The binder covers a patch of the target made mostly of two helices and the loops next to one of them, a surface that mixes hydrophobic side chains with glutamates and arginines. The target is 2-amino-4-hydroxy-6-hydroxymethyldihydropteridine pyrophosphokinase from Cyclobacteriaceae, an enzyme of folate biosynthesis, and the binder is a helical miniprotein of 88 residues. All structures here are computer models, and every effect on binding is predicted by evaluating those models, not measured.

Target sequence: MFEKAVLIVGGNKGDRNALLKSAVEAVSELGEMTLRSKVYETEAWGGVAKGPFLNQVVEIKTAYSPFELLAFIQQIETTLGRKRDEHWGDRTMDIDIIFFGDRVIDTPELQVPHPFIAERKFVLVPLAEVLSEFIHPVLGKSSQQMLEECEDKSEVWELEG

Starting binder: SEERRRKQLEFLKEFKKLDEELMREVDKFVEEEPDASDDEVDDFLNGLEERLEKFLKKMGKVMPPLAPIFHKGTVQDFDDIREEYRNR

The two are predicted to dock like this:
Amino acid sequence: MFEKAVLIVGGNKGDRNALLKSAVEAVSELGEMTLRSKVYETEAWGGVAKGPFLNQVVEIKTAYSPFELLAFIQQIETTLGRKRDEHWGDRTMDIDIIFFGDRVIDTPELQVPHPFIAERKFVLVPLAEVLSEFIHPVLGKSSQQMLEECEDKSEVWELEG
Amino acid sequence: SEERRRKQLEFLKEFKKLDEELMREVDKFVEEEPDASDDEVDDFLNGLEERLEKFLKKMGKVMPPLAPIFHKGTVQDFDDIREEYRNR
């Protein structure tokens, strides 16, 4: 049984563009890639002064269950992102499942739809680009509606090239 | 197929276990041998890379495109450590 999983892929340290491309390539081995947004950059995340983040939304048609997909994602994050404070070099990779079909999952390991997406412009901008009419299974709002109603004032802009 | 999917999940489980072991050994080496020579660092990391390559040669066949990505990511960690020792 195949289902569509919508993921957001991002990072803010190291060679962000190269890491993002590697992560999307790895994700494309977990199912047929059916949608891919442009890459976007944001300067602020929740009002905290962090380095600029790159984010991209993708959709894959996958035979894996949500928990199986999560296990692969977590290993991709670990292998591509380094999060050691006392070790050499620093690079980040974050991959989240935003939607998994119309399923609602609420466990300690996995929350789908991803919590607080309606409040995060860095998610909603790429999501509305490729899935503007998709209805959030809990909120009953389209991605376009969530973007229009979002009060997050963060700047999000397309990264060219 | 269900058999191919099961083998892919087993590959993931075994790779995760190996990756965790390798990173624990790296963490221990960095903590215990801050003054290791470039040759000692290279000998240590080459040994870890040989274990990774042996595993991927044996087990990576079930996900051929993903195995090189995992290899590259792990080797980048090793190369970063080599560079930092050389720059001390």

At the start, the binder's helix 1 runs past target Y64, E68, F72 and Q75. Its helix 3 meets target E25, A26 and E29, shares F72 with helix 1, and continues toward target R91 and W88. Each round makes one swap in the baseline, the best binder so far, and is judged against it.

Round 1, I81N, is strongly disfavored by the calculation. Binder I81 lies late in helix 3 and rests against W88 in a target loop. With asparagine there, the binder can no longer be placed reliably. The two side chains are similar in size, so the likely problem is that a polar amide is a poor substitute for hydrocarbon against an indole ring. I81 stays.

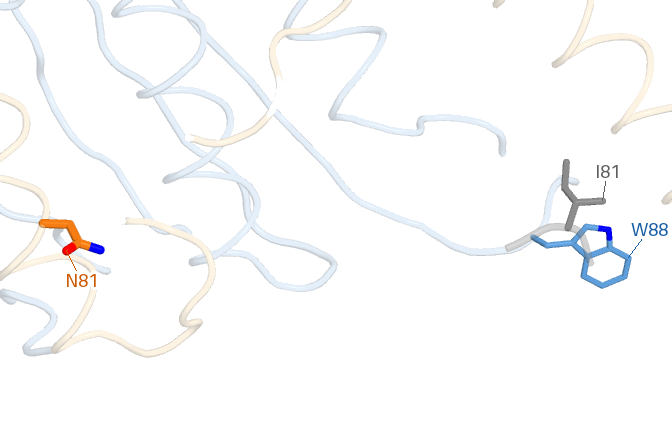
Binder swap I81N, overlaid on the baseline pose near target W88, with the old side chain gray, the new one orange and the target residue blue. The close-ups each come from a single predicted structure, whose polar contacts are dashed; some don't hold up in repeat predictions, and the text doesn't count them.

In round 2, L9N is predicted to be very damaging. The leucine, on helix 1, lies against target E68 and F72. Asparagine makes a hydrogen bond to E68 but gives up F72, and farther along the helix binder D19 loses its hydrogen bond to target Q75. The new polar link apparently cannot make up for the hydrophobic contact, and the baseline keeps leucine.

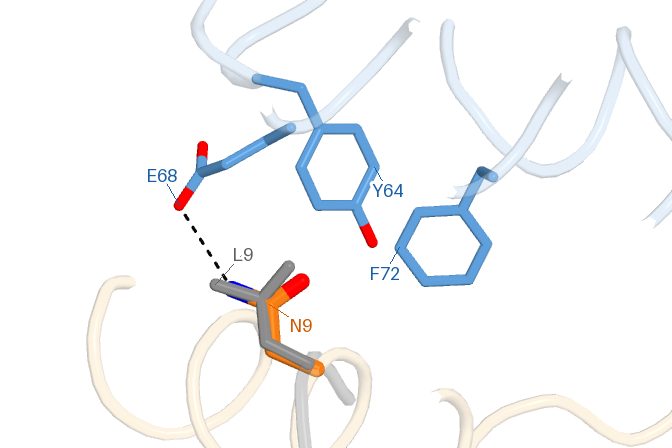
L9N on the binder, beside target Y64, E68 and F72.

Round 3 tries Q8L, which the calculation disfavors by a wide margin. Binder Q8, also on helix 1, hydrogen-bonds to target Y64. Leucine trades that bond for nonpolar contact with Y64 and F72, while binder L12, D19 and M63 lose their respective contacts with target A71, Q75 and F72. Adding hydrophobic surface here seems to cost both a directional bond and the fit of the neighbors, so glutamine is retained.

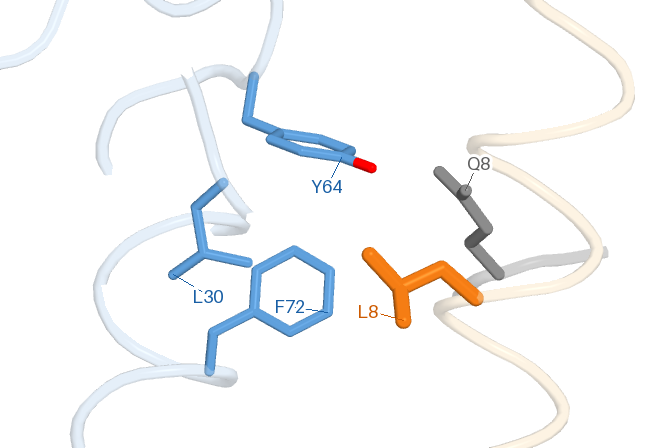
Target L30, Y64 and F72 around the binder's Q8L swap.

R88D, in round 4, is predicted to be severely damaging. Binder R88 is the last residue of the chain and has no consistent partner on the target, yet the variant yields no trustworthy binding pose. The contacts do not explain this. Reversing the charge might disturb the binder's own helix end or its long-range electrostatics, but that is conjecture. The swap is dropped.

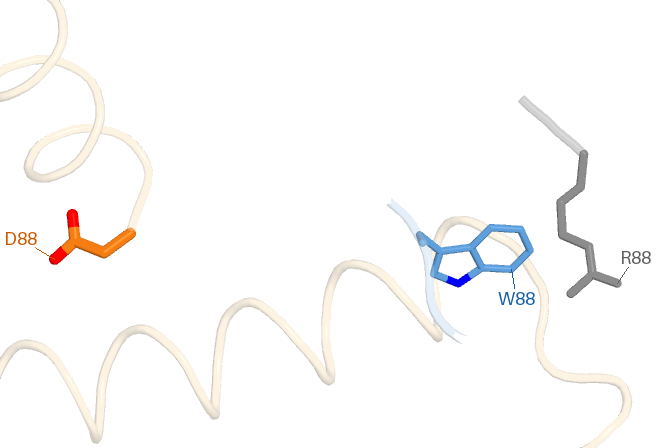
The binder's R88D swap, superimposed on the baseline pose, with target W88.

The calculation also heavily disfavors round 5, L66S. Binder L66, early in helix 3, bridges target A26 and F72, which belong to different helices. Serine is short and polar and probably leaves that hydrophobic space unfilled, although the variant's placement is too uncertain to show its contacts. L66 remains.

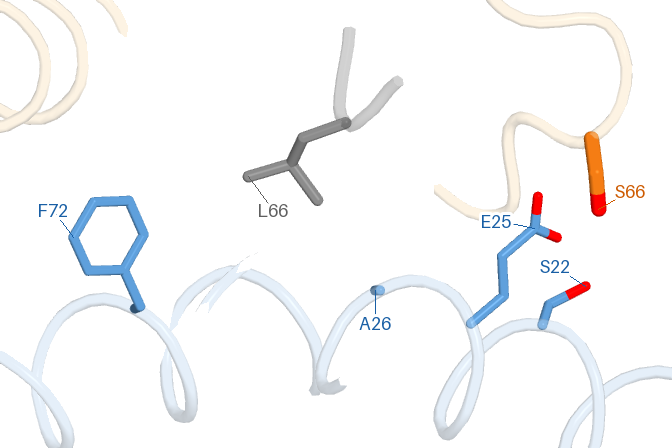
L66S laid onto the baseline pose, with target S22, E25, A26 and F72.

Round 6 is F15N, predicted to be damaging, though less so than the preceding swaps. The phenylalanine on helix 1 leans on target Q75, whereas asparagine only grazes Q75 and T79. The binder shifts, losing the hydrogen bond from its D19 to target Q75, the contact of its M63 with target F72, and the salt bridge from its D80 to target R91. The ring may help set how the whole binder sits, and it is kept.

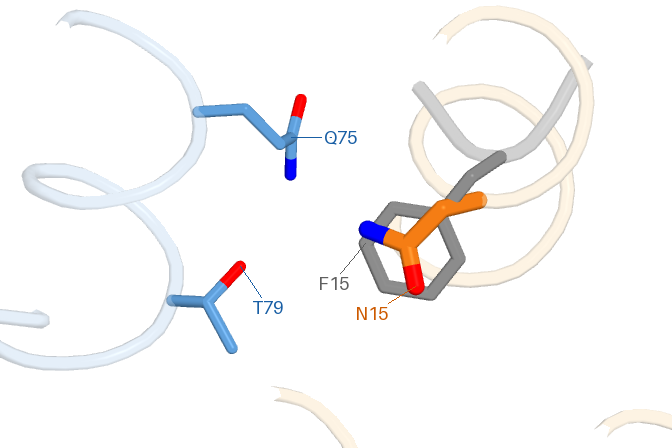
Binder position 15 in the F15N swap, facing target Q75 and T79.

Round 7 returns to position 9 with L9S, and the calculation strongly disfavors it. Without the leucine against target E68 and F72, no dependable pose emerges. Both asparagine and serine fare badly here, which suggests that the position needs nonpolar bulk able to reach the aromatic ring. The baseline is still the starting sequence.

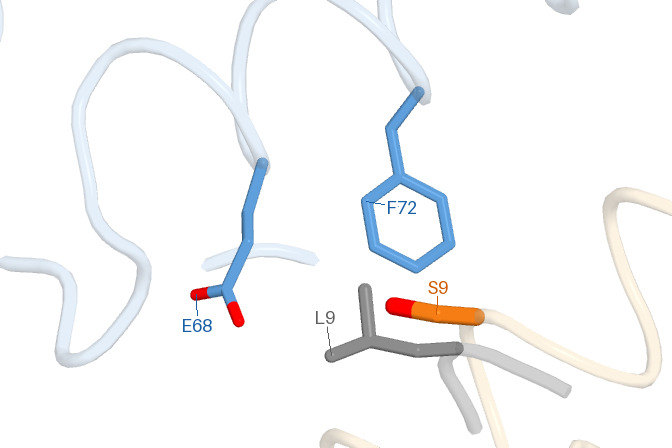
L9S superimposed on the baseline pose, next to target E68 and F72.

In round 8, I69L is predicted to be advantageous. On helix 3, the isoleucine contacts target E25 and A26, and leucine keeps only A26. Elsewhere, binder Q8 gains target F72 and binder L66 gains target L30, while the links from binder D19, M63 and G73 to target Q75, F72 and R91, respectively, disappear. This mixed exchange offers no clear explanation. Leucine suits a helix better than β-branched isoleucine does, and its shape may let helix 3 settle more comfortably. I69L enters the baseline.

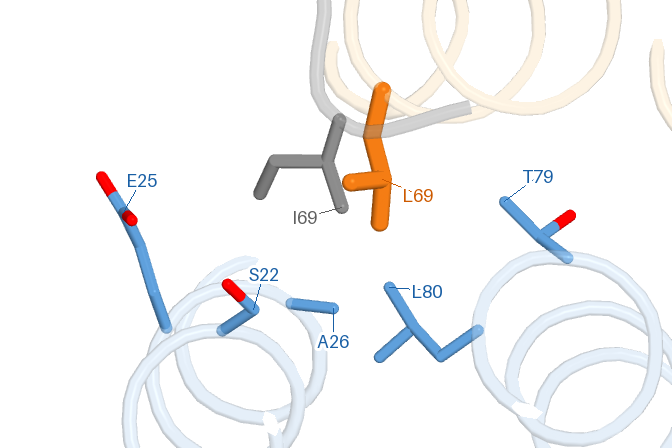
The binder's I69L swap among target S22, E25, A26, T79 and L80.

D80M, the swap in round 9, is predicted to be tolerated, with essentially no change. The aspartate on helix 3 forms a salt bridge with target R91, while methionine lies against target K83. Binder L9 picks up target Y64 and binder M63 regains target F72, but binder R5, Q8 and L66 let go of target A63, F72 and L30, respectively. Gains and losses seem to cancel, so this salt bridge looks replaceable. With nothing gained, the baseline keeps D80.

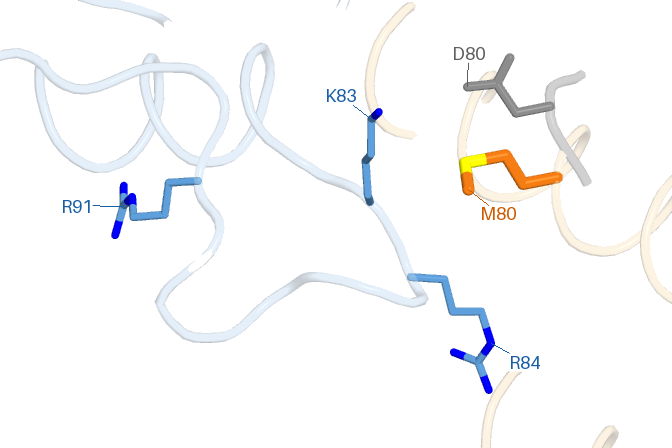
D80M on the binder, with target K83, R84 and R91.

Round 10 brings Q8W, which is disfavored by the calculation. In the current baseline, binder Q8 both hydrogen-bonds to target Y64 and touches target F72. Tryptophan, for all its size, only brushes target E29, Y64 and F72, and binder R5 loses target A63. As with leucine, a more hydrophobic side chain appears unable to replace glutamine's well-placed amide, so Q8 stays.

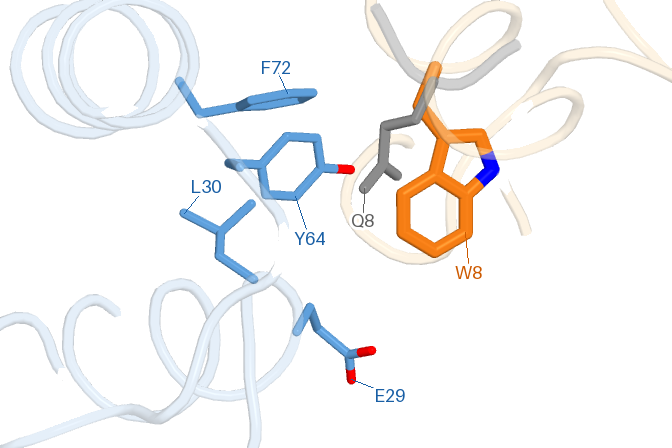
Binder swap Q8W, shown with target E29, L30, Y64 and F72.

For L66F in round 11, the predicted damage is large. Binder L66 now sits among target A26, E29, L30 and F72. Phenylalanine retains all but A26, while binder L9 gains target Y64 and binder Q8 loses target F72. Taken with the serine result, this points to a site that selects for shape as well as hydrophobicity: a flat, rigid ring probably cannot tuck in beside A26 as leucine does. The baseline is unchanged.

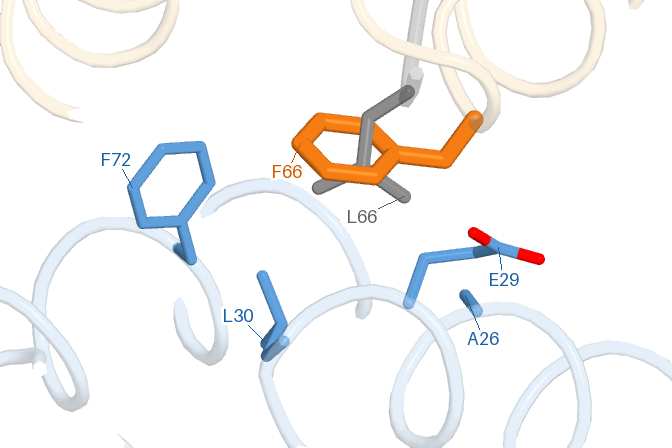
Target A26, E29, L30 and F72 surrounding the binder's L66F swap.

Round 12, L12I, is disfavored by the calculation. From helix 1, leucine reaches target A71, F72 and Q75, whereas isoleucine holds F72 and Q75 but misses A71. Branching closer to the backbone plausibly puts the bulk in a less useful place and also makes the helix less favorable. Leucine is retained.

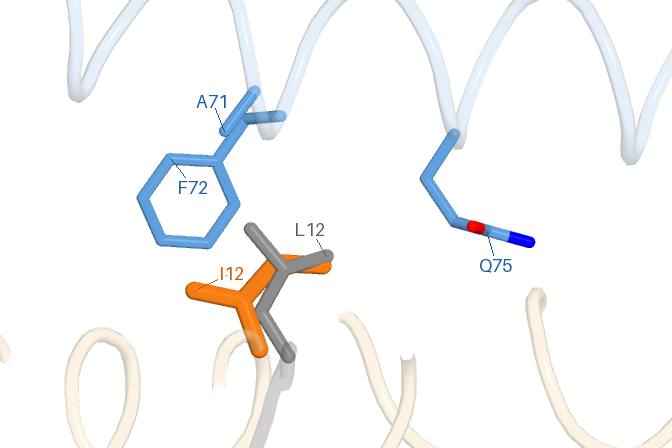
L12I on the binder, opposite target A71, F72 and Q75.

Round 13 tests L69G, and it is predicted to be highly damaging. Glycine removes the side chain that meets target A26, and the modelled complex no longer has a reliable arrangement. A gap at the interface and a more flexible helix 3 could both contribute. L69 carries on.

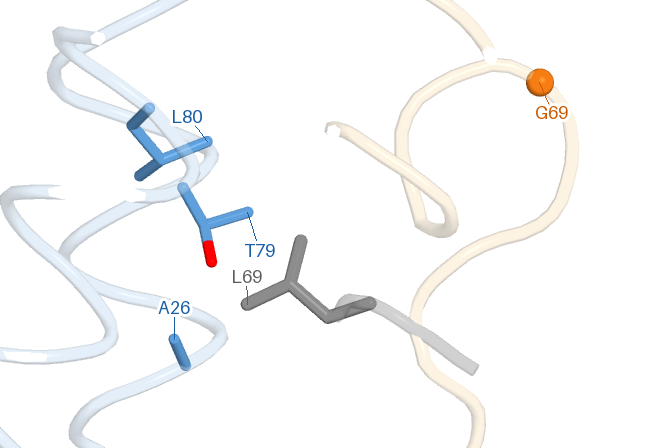
L69G overlaid on the baseline pose, near target A26, T79 and L80.

The calculation favors G73F in round 14. Binder G73, in helix 3, makes only glancing contact with target T79. Phenylalanine reaches target L19, S22, T79 and L80, and a backbone hydrogen bond to target R91 returns. Binder L9, D19 and M63 gain contacts with target Y64, Q75 and F72, respectively, while binder R5, Q8 and L66 lose theirs with target A63, F72 and L30. The likeliest source of the benefit is that the ring fills a largely hydrophobic hollow between the target's helices that glycine leaves empty. G73F joins I69L in the baseline.

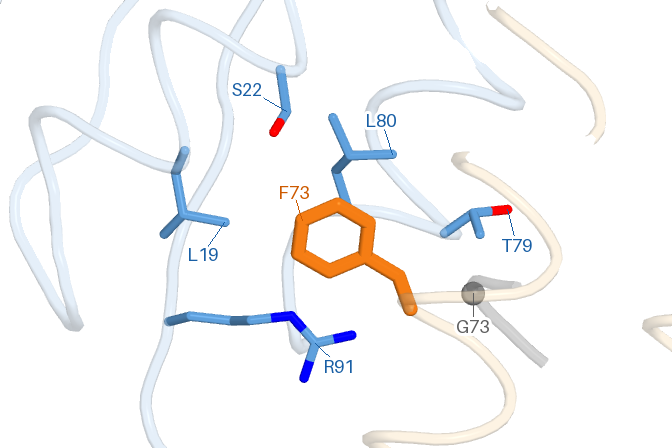
The binder's G73F swap with target L19, S22, T79, L80 and R91.

In round 15, P65K is predicted to be advantageous. Proline, at the start of helix 3, rests against target E25 and E29. Lysine preserves both contacts and adds a hydrogen bond to target S28 and a backbone hydrogen bond to E29. Binder L66 also gains a backbone hydrogen bond to E29, and binder R5 recovers target A63. Lysine supplies a backbone NH that proline lacks, as well as a positive charge beside the glutamates, and either could account for the gain. P65K is carried forward.

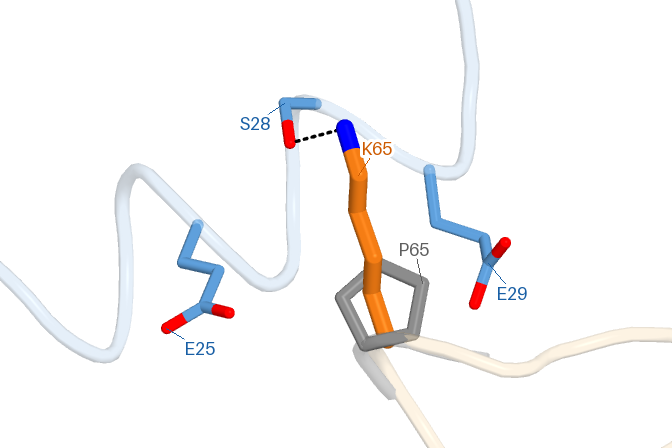
P65K on the binder, alongside target E25, S28 and E29.

Round 16, P64K, comes out neutral in the calculation. Binder P64, in the loop before helix 3, only skims target E29. Lysine forms a backbone hydrogen bond to that glutamate, while binder R5 loses target A63. Perhaps E29 is already well served by binder positions 65 and 66, leaving little for another bond to add. The baseline keeps P64.

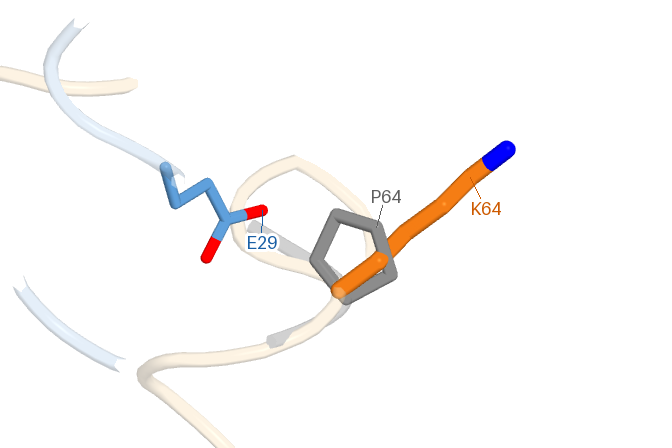
Binder swap P64K next to target E29.

The best design overall is I69L+G73F+P65K, which the calculation strongly favors over the start and whose interface is predicted with confidence.

Final binder: SEERRRKQLEFLKEFKKLDEELMREVDKFVEEEPDASDDEVDDFLNGLEERLEKFLKKMGKVMPKLAPLFHKFTVQDFDDIREEYRNR

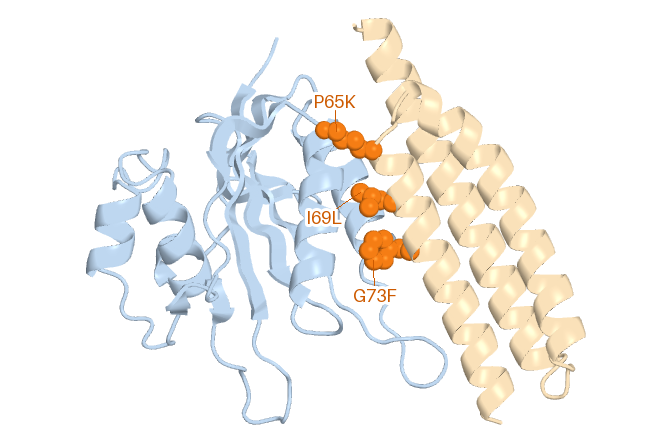
The whole final complex, with the target pale blue, the binder pale orange and the side chains changed by I69L+G73F+P65K as orange spheres.

For this target, the predictions favor a closely fitted hydrophobic center. Binder L9, L12 and L66 surround target F72, binder L69 covers target A26, and binder F73 fills the space by target L19, S22, T79 and L80. Leucine is preferred to isoleucine at binder positions 12 and 69, and to phenylalanine at 66. Binder F15 against target Q75 and binder I81 against target W88 both appear to need nonpolar bulk. Binder F70 also lies in this center, on target Q75, I76 and T79, though no swap tests it.

Around the edge, the predictions favor specific polar partners: glutamine at binder position 8 for target Y64, and lysine at 65 for target E25, S28 and E29. Binder D77 keeps its salt bridges to target R82 and R91 but is untested, while positions 64 and 80 each tolerate the swap tried. The changes to avoid in the binder are small polar residues at 9, 15, 66 and 81, glycine at 69 or 73, large hydrophobic residues at 8 and, for reasons the contacts leave open, aspartate at 88.